Biochemist: How does a small protein cover a site where greasy side chains lie among charges of both signs? The target is a type VI secretion-associated protein from Acetobacter, and the binder is a 67-residue minibinder.

Target: MAGMTGQFGFYGKLPVRGDFVRRGLSEGVVSGWHEWICRNFAYARTAVASEWEKGWLVAPVWRFSLPSGQLTDMAVSGLVMPSVDKVGRYFPFLVCVEGEAVIPQNDMVWDEVELFCREALMYDQDPEVLLARIQTLVPSAGEIPSDGMWFTEGNDSIPAQTLVCPGLPEQEAFVKLFWA

Starting binder: RERRRRLYAIRFLAVVLRLAEARVAAGDNEPIDDEDSGVSSGSTRDRVPFLRARLRELEEAEARRRR

Predicted complex (target, then binder):
């Protein structure tokens, strides 16, 4: 039984590939995340309308820690950033750890994860190279929160903030993560 | 660290612009229809000036913060 618990994995779109990339995450996390993003992107497209792309281009990075039962039956901690595939289709890029890892606010390891992801985006890095870089890092241990904890440094329109979420943000709450 | 996070948007937009410019250079001006996200873009040719202007705006705003 190979354990993916406690190791970094990722899922989403990167500009180097014309389709989704997935490494080191369970099917439950990937399918749960995918479905959550797609239903709320569909909502956001209607709610934000003509400002959707303008907002996505400057949307902030969020870090989070989710208790078991929100996304999957395991706790999940990670970060999500705006992204795009090779043909220009928008979808966020998720890096996360399944299991006991905790909120990465002010955490140097997660600062390095974010840097590596930014470099992969900028330099069309092969996903296998990104995986190898991220997996040289060891996630910080900590306590799993009782509610979802989300935080961002924000952007010009969205203030730096921390959110406490009893469940995954849906509809208007989801829109407020990325659109002012 | 704070500045580094603000610069993500500039870098992301630069990538999106590069992809759009590559499509125009290849003659692909059709809107991108993304069934997974439900987001459609306008004509790629029309998007390039918008993306360039937006990138310049972000770069200028960041330069003003440093002064």
């Amino acid at each position: 039984m190979a354990g993916m618990t406690g190791q970094f994995g990722f899922y989403g779109k990167l500009p180097v590939r014309g389709d989704f990339v997935r490494r080191g995450l369970s099917e439950g996390v990937v399918s749960g995340w995918h479905e959550w993003i797609c239903r709320n992107f569909a909502y956001a497209r209607t709610a934000v309308a003509s400002e959707w792309e303008k907002g996505w281009l400057v949307a902030p990075v969020w870090r989070f820690s989710l208790p078991s039962g929100q996304l999957t039956d395991m706790a999940v901690s990670g970060l999500v950033m705006p992204s795009v595939d090779k043909v220009g289709r928008y979808f966020p890029f998720l890096v996360c750890v399944e299991g006991e890892a905790v909120i990465p606010q002010n955490d140097m390891v997660w600062d390095e994860v974010e840097l590596f992801c930014r470099e992969a985006l900028m330099y069309d890095q092969d996903p296998e190279v990104l995986l190898a870089r991220i997996q040289t890092l060891v996630p910080s241990a900590g306590e799993i929160p009782s509610d979802g904890m989300w935080f961002t440094e924000g952007n010009d329109s969205i203030p730096a903030q921390t959110l406490v979420c009893p469940g995954l943000p849906e509809q208007e709450a989801f829109v407020k993560l990325f659109w002012a | 660290r704070e500045r580094r996070r603000r610069l993500y948007a500039i870098r992301f937009l630069a990538v999106v612009l590069r992809l759009a410019e590559a499509r125009v250079a290849a003659g692909d001006n059709e809107p991108i229809d993304d069934e997974d996200s439900g987001v459609s873009s306008g004509s790629t040719r029309d998007r390039v000036p918008f993306l360039r202007a937006r990138l310049r705006e972000l770069e200028e705003a960041e330069a003003r913060r440093r002064r």

Structural biologist: The binder lays its first helix across target L57, V84, Y90 and L121, runs a loop past F41 and R89, and returns with a second helix beside E53 and K54. These structures are computed, so every effect on binding is a prediction, not a measurement. Each variant is compared with the template, the best design so far.

Biochemist: Binder V39, in the loop, touches target W52. What does V39F do?

Structural biologist: It ranks about the same, so the template stays. The ring also reaches target E53 and Y90, but the wider contact brings no evident benefit.

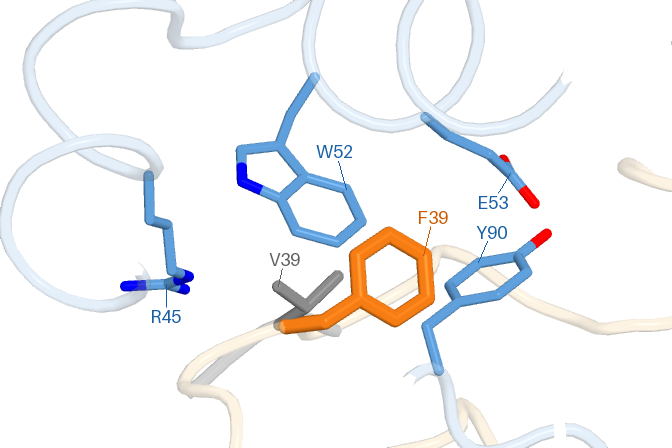
V39F near target R45, W52, E53 and Y90, with the old side chain gray, the new one orange and target residues blue. The close-ups each come from a single predicted structure, whose polar contacts are dashed; the description keeps to bonds found in a majority of the models.

Biochemist: Loop residues D36 and S37 meet target F20 and F41, respectively. What about D36W with S37Y?

Structural biologist: Predicted affinity holds steady, and neither is kept. W36 lies against target C38 and F41, and Y37 against W52 and Y90. Binder D34 loses its salt bridge to target K13, so gains and losses may cancel.

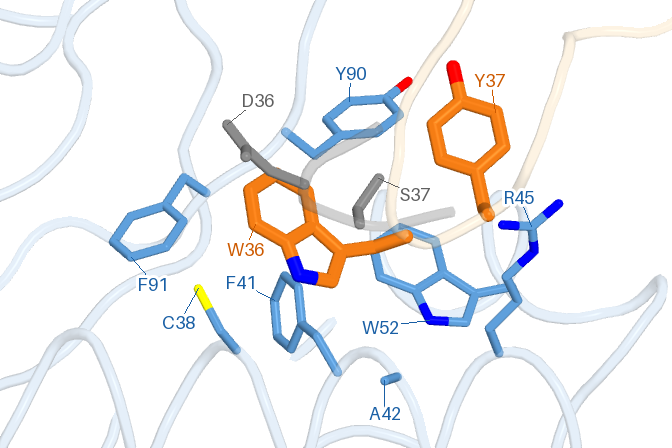
D36W and S37Y near target C38, F41, W52 and Y90, with the old binder laid onto the new pose.

Biochemist: I32V and V39A shorten loop residues that touch target G88 and R89, and W52, respectively. What follows?

Structural biologist: The variant scores level with the template, which stays. Neither smaller residue keeps a steady contact, suggesting that the original contacts contribute little.

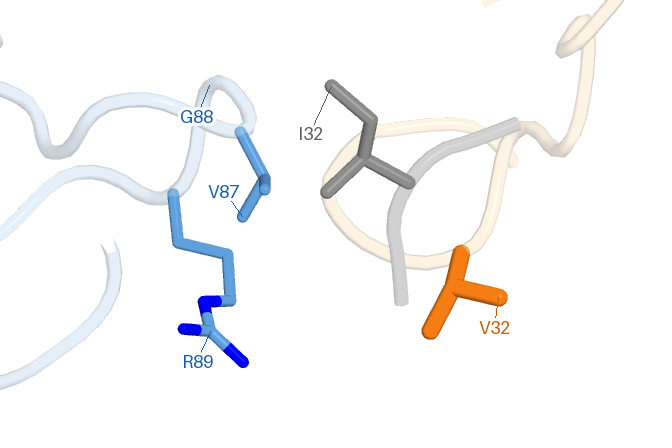
I32V beside target V87, G88 and R89.

Biochemist: In the first helix, R11 touches target M122 and the like-charged R118, while L19 meets V84 and K86. How do R11L and L19R fare together?

Structural biologist: The calculation has no preference, so both are dropped. L11 still touches target M122 without the charge conflict, and R19 forms a salt bridge with target D124 and a hydrogen bond to the P15 backbone. The cost of stripping water from those groups may offset the gain.

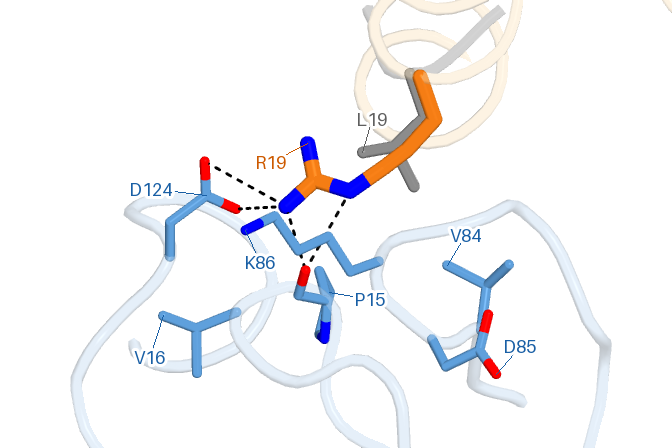
L19R among target P15, V84, K86 and D124.

Biochemist: On the same helix, L13 touches target L57, and V16 sits against L57, V84 and Y90. What of L13I plus V16M?

Structural biologist: That variant ranks worse and is set aside. Both positions keep their partners, but binder Y8 loses packing against target P82 and L121, and binder F12 against Y90. The altered shapes may shift the helix, though neither substitution can be blamed alone.

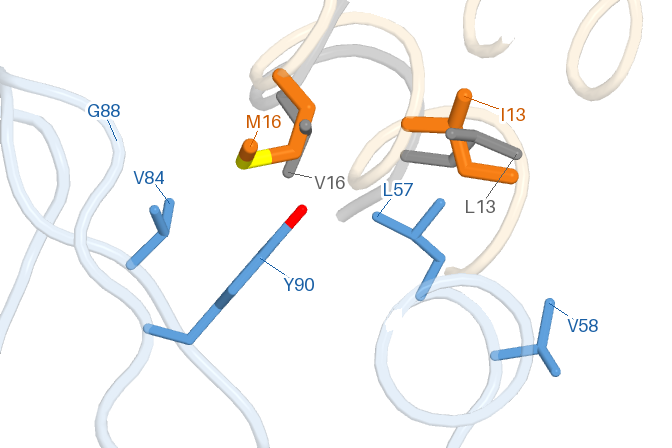
L13I and V16M near target L57, V84 and Y90.

Biochemist: R65, in the second helix, forms a salt bridge with target D156. And R65K?

Structural biologist: The rank hardly moves, and R65 stays. Lysine only grazes target D156, so that bridge seems dispensable.

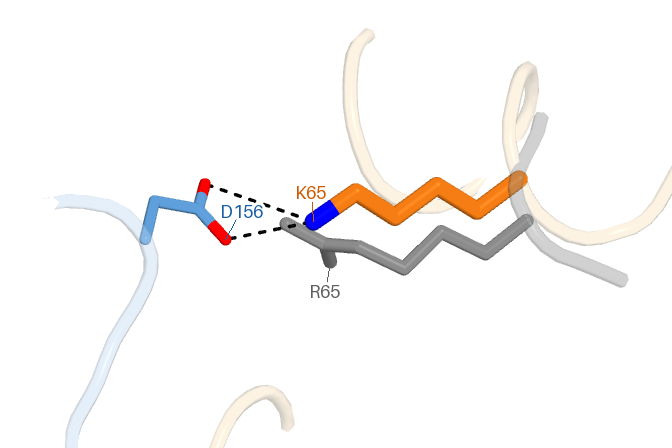
R65K beside target D156.

Biochemist: What happens with L13T, at the first-helix position that leans on target L57?

Structural biologist: Predicted affinity rises, and this becomes the template. Threonine scarcely reaches L57. Binder F50 leaves target L57 and gains E53, while binder R54 meets target K54. A smaller, more polar residue may let the second helix settle differently, but the contacts don't establish the cause.

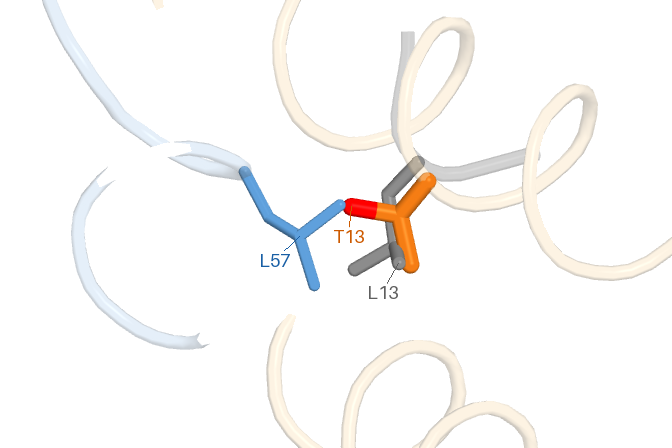
L13T beside target L57.

Biochemist: Binder V16 rests on target L57, V84 and Y90. R47, in the second helix, pairs with target E53 and hydrogen-bonds to Y90. What do V16D and R47Y do?

Structural biologist: The variant scores far below the template and is discarded. The model finds no reliable placement for it, so new contacts can't be described. Burying a carboxylate in a hydrophobic patch is probably costly, but tyrosine also removes the charge that paired with E53, and the two effects aren't separated.

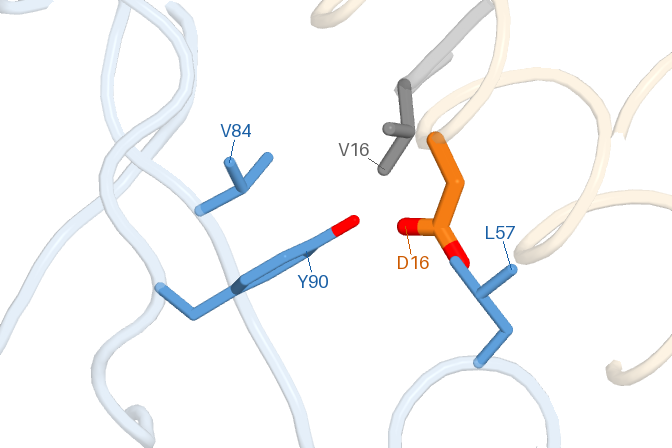
V16D near target L57, V84 and Y90, with the variant laid onto the earlier design's pose.

Biochemist: Loop residue D36 now touches target F20 and H34, and R54, in the second helix, lies against the like-charged target K54. What about D36F with R54F?

Structural biologist: The pair is favored by the calculation and joins L13T in the template. F36 nestles against target C38, F41 and F91, and F54 against K54, L57 and V58. The loop's salt bridges rearrange, with binder D34 moving to target R45 and binder E35 taking over K13. Covering hydrophobic surface and relieving repulsion could both help, but neither substitution gets individual credit.

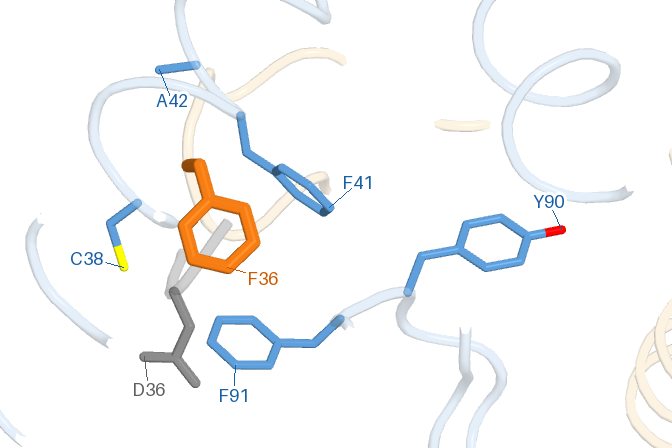
D36F near target C38, F41 and F91, with the old binder laid onto the new pose.

Biochemist: Y8, in the first helix, hydrogen-bonds to the backbone of target P82 and touches R118 and L121. Binder V39 now meets target R45. How does Y8N with V39L rank?

Structural biologist: About even, leaving the template unchanged. N8 keeps only target R118, and L39 just brushes R45. Binder R47 gains a hydrogen bond to target Y90, which might compensate.

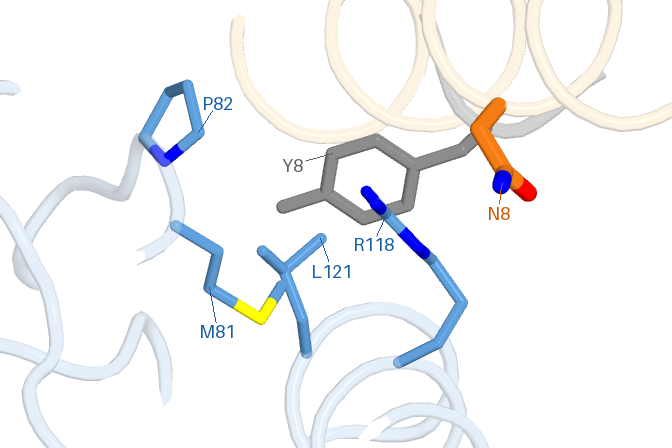
Y8N among target M81, P82, R118 and L121.

Biochemist: A9, on that helix, touches target V58. What does A9N change?

Structural biologist: By the model, it is about as likely to bind, so A9 stays. Asparagine still touches V58. Binder R5 gains a salt bridge to target D156 while binder F12 loses W56, possibly an even trade.

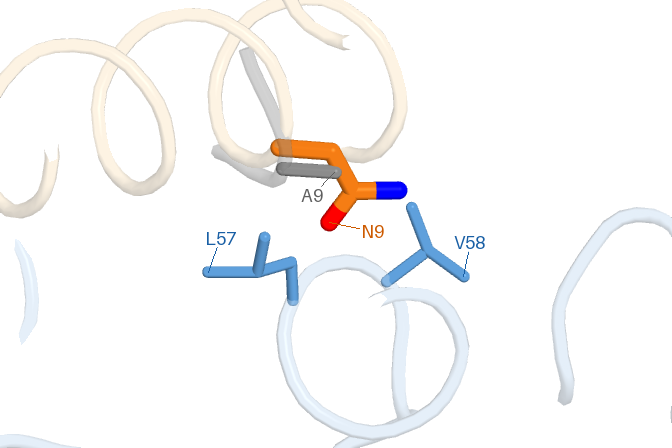
A9N beside target L57 and V58.

Biochemist: Suppose Y8N, at the contact with target P82, R118 and L121, comes with S40A, at a loop position with no steady partner?

Structural biologist: Predicted affinity is essentially unchanged, and neither is adopted. N8 again holds only target R118, and A40 finds no lasting contact. The tyrosine's hydrogen bond appears unnecessary.

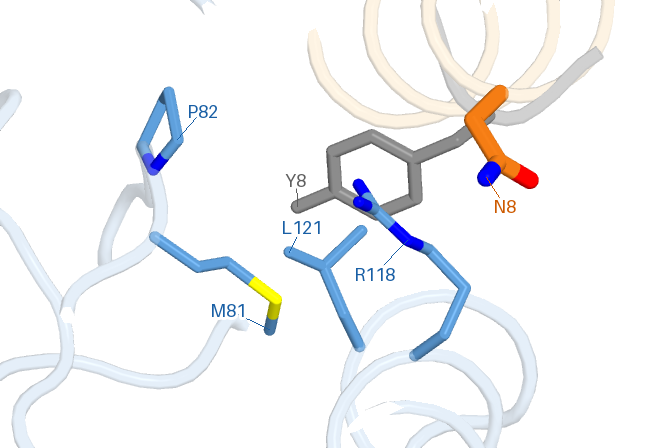
Y8N with target M81, P82, R118 and L121.

Biochemist: And A9N with L19A, where the first helix touches target V58, and V84 and K86, respectively?

Structural biologist: It ranks alongside the template, which stands. N9 keeps target V58, and A19 touches V87 instead. Binder R4, R5 and R11 gain contacts while E35 loses its bridge to target K13, so the changes may balance.

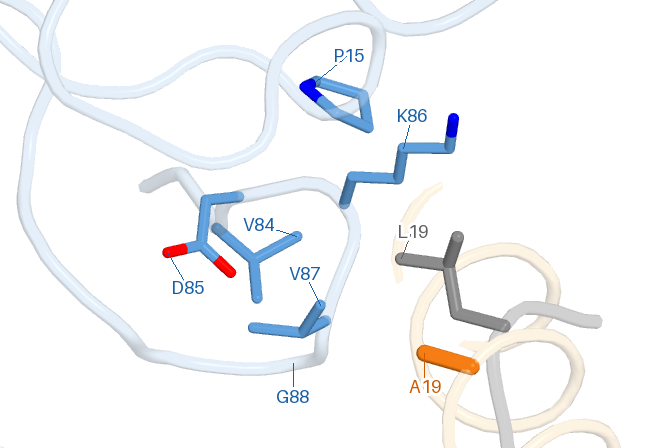
L19A near target V84, K86 and V87.

Biochemist: Loop residue G38 has no steady partner. What if G38A accompanies Y8N, replacing the ring beside target P82, R118 and L121?

Structural biologist: The calculation again shows no preference, and the template is retained. A38 reaches target R45 as binder D34 loses its packing there, and N8 keeps only target R118. The loop seems to exchange contacts without net gain.

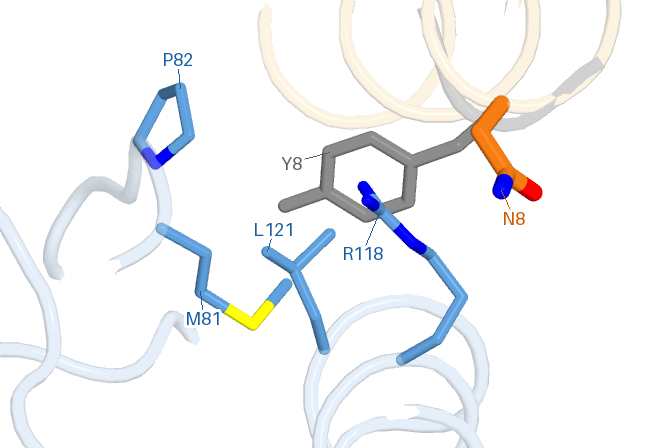
Y8N shown against target M81, P82, R118 and L121.

Biochemist: What does V39L do alone, starting from valine's contact with target R45?

Structural biologist: It scores about the same and isn't carried forward. Leucine meets target E53 and Y90, but the loop's salt bridges to target R45 and K13 are lost, perhaps cancelling the new packing.

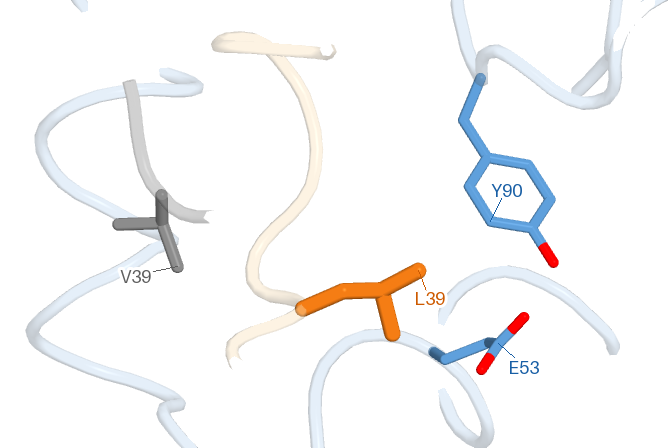
V39L near target E53 and Y90, with the old binder laid onto the new pose.

Biochemist: Which design comes out best overall?

Structural biologist: The one carrying L13T, D36F and R54F. It ranks far better than the start, and its interface is confidently predicted.

Its sequence: RERRRRLYAIRFTAVVLRLAEARVAAGDNEPIDDEFSGVSSGSTRDRVPFLRAFLRELEEAEARRRR

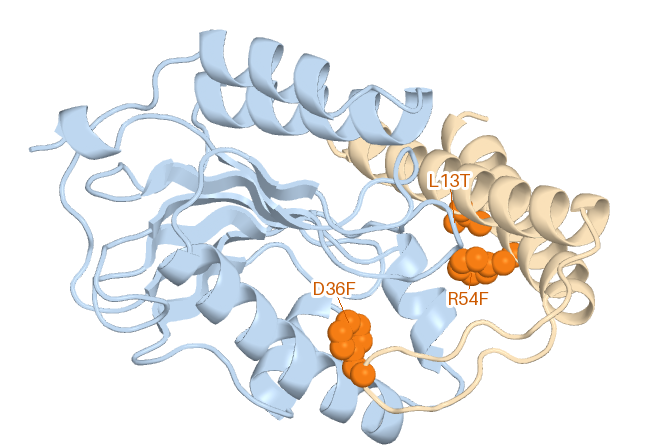
The final complex, with the target pale blue, the binder pale orange and the side chains changed by L13T, D36F and R54F as orange spheres.

Biochemist: So what does this target want from a binder?

Structural biologist: The predictions favor a hydrophobic helix face, with binder F12, V15 and V16 covering the patch around target L57, V84, Y90 and L121. The roles of F12 and V15 are inferred from contacts alone. Beside that face, position 13 does better with threonine than leucine. Phenylalanines at 36 and 54 are favored as a pair, one against target C38, F41 and F91, the other against K54, L57 and V58. Aromatic bulk is no guarantee, since D36W with S37Y brings no gain.

Position 39 tolerates several sizes, and the substitutions at 8, 9, 11, 19 and 65 make little difference, even when they add or remove salt bridges. The combinations to avoid are L13I with V16M and, above all, V16D with R47Y. Both alter position 16, so the predictions favor keeping a compact hydrophobic residue there, with binder R47 left facing target E53 as a precaution.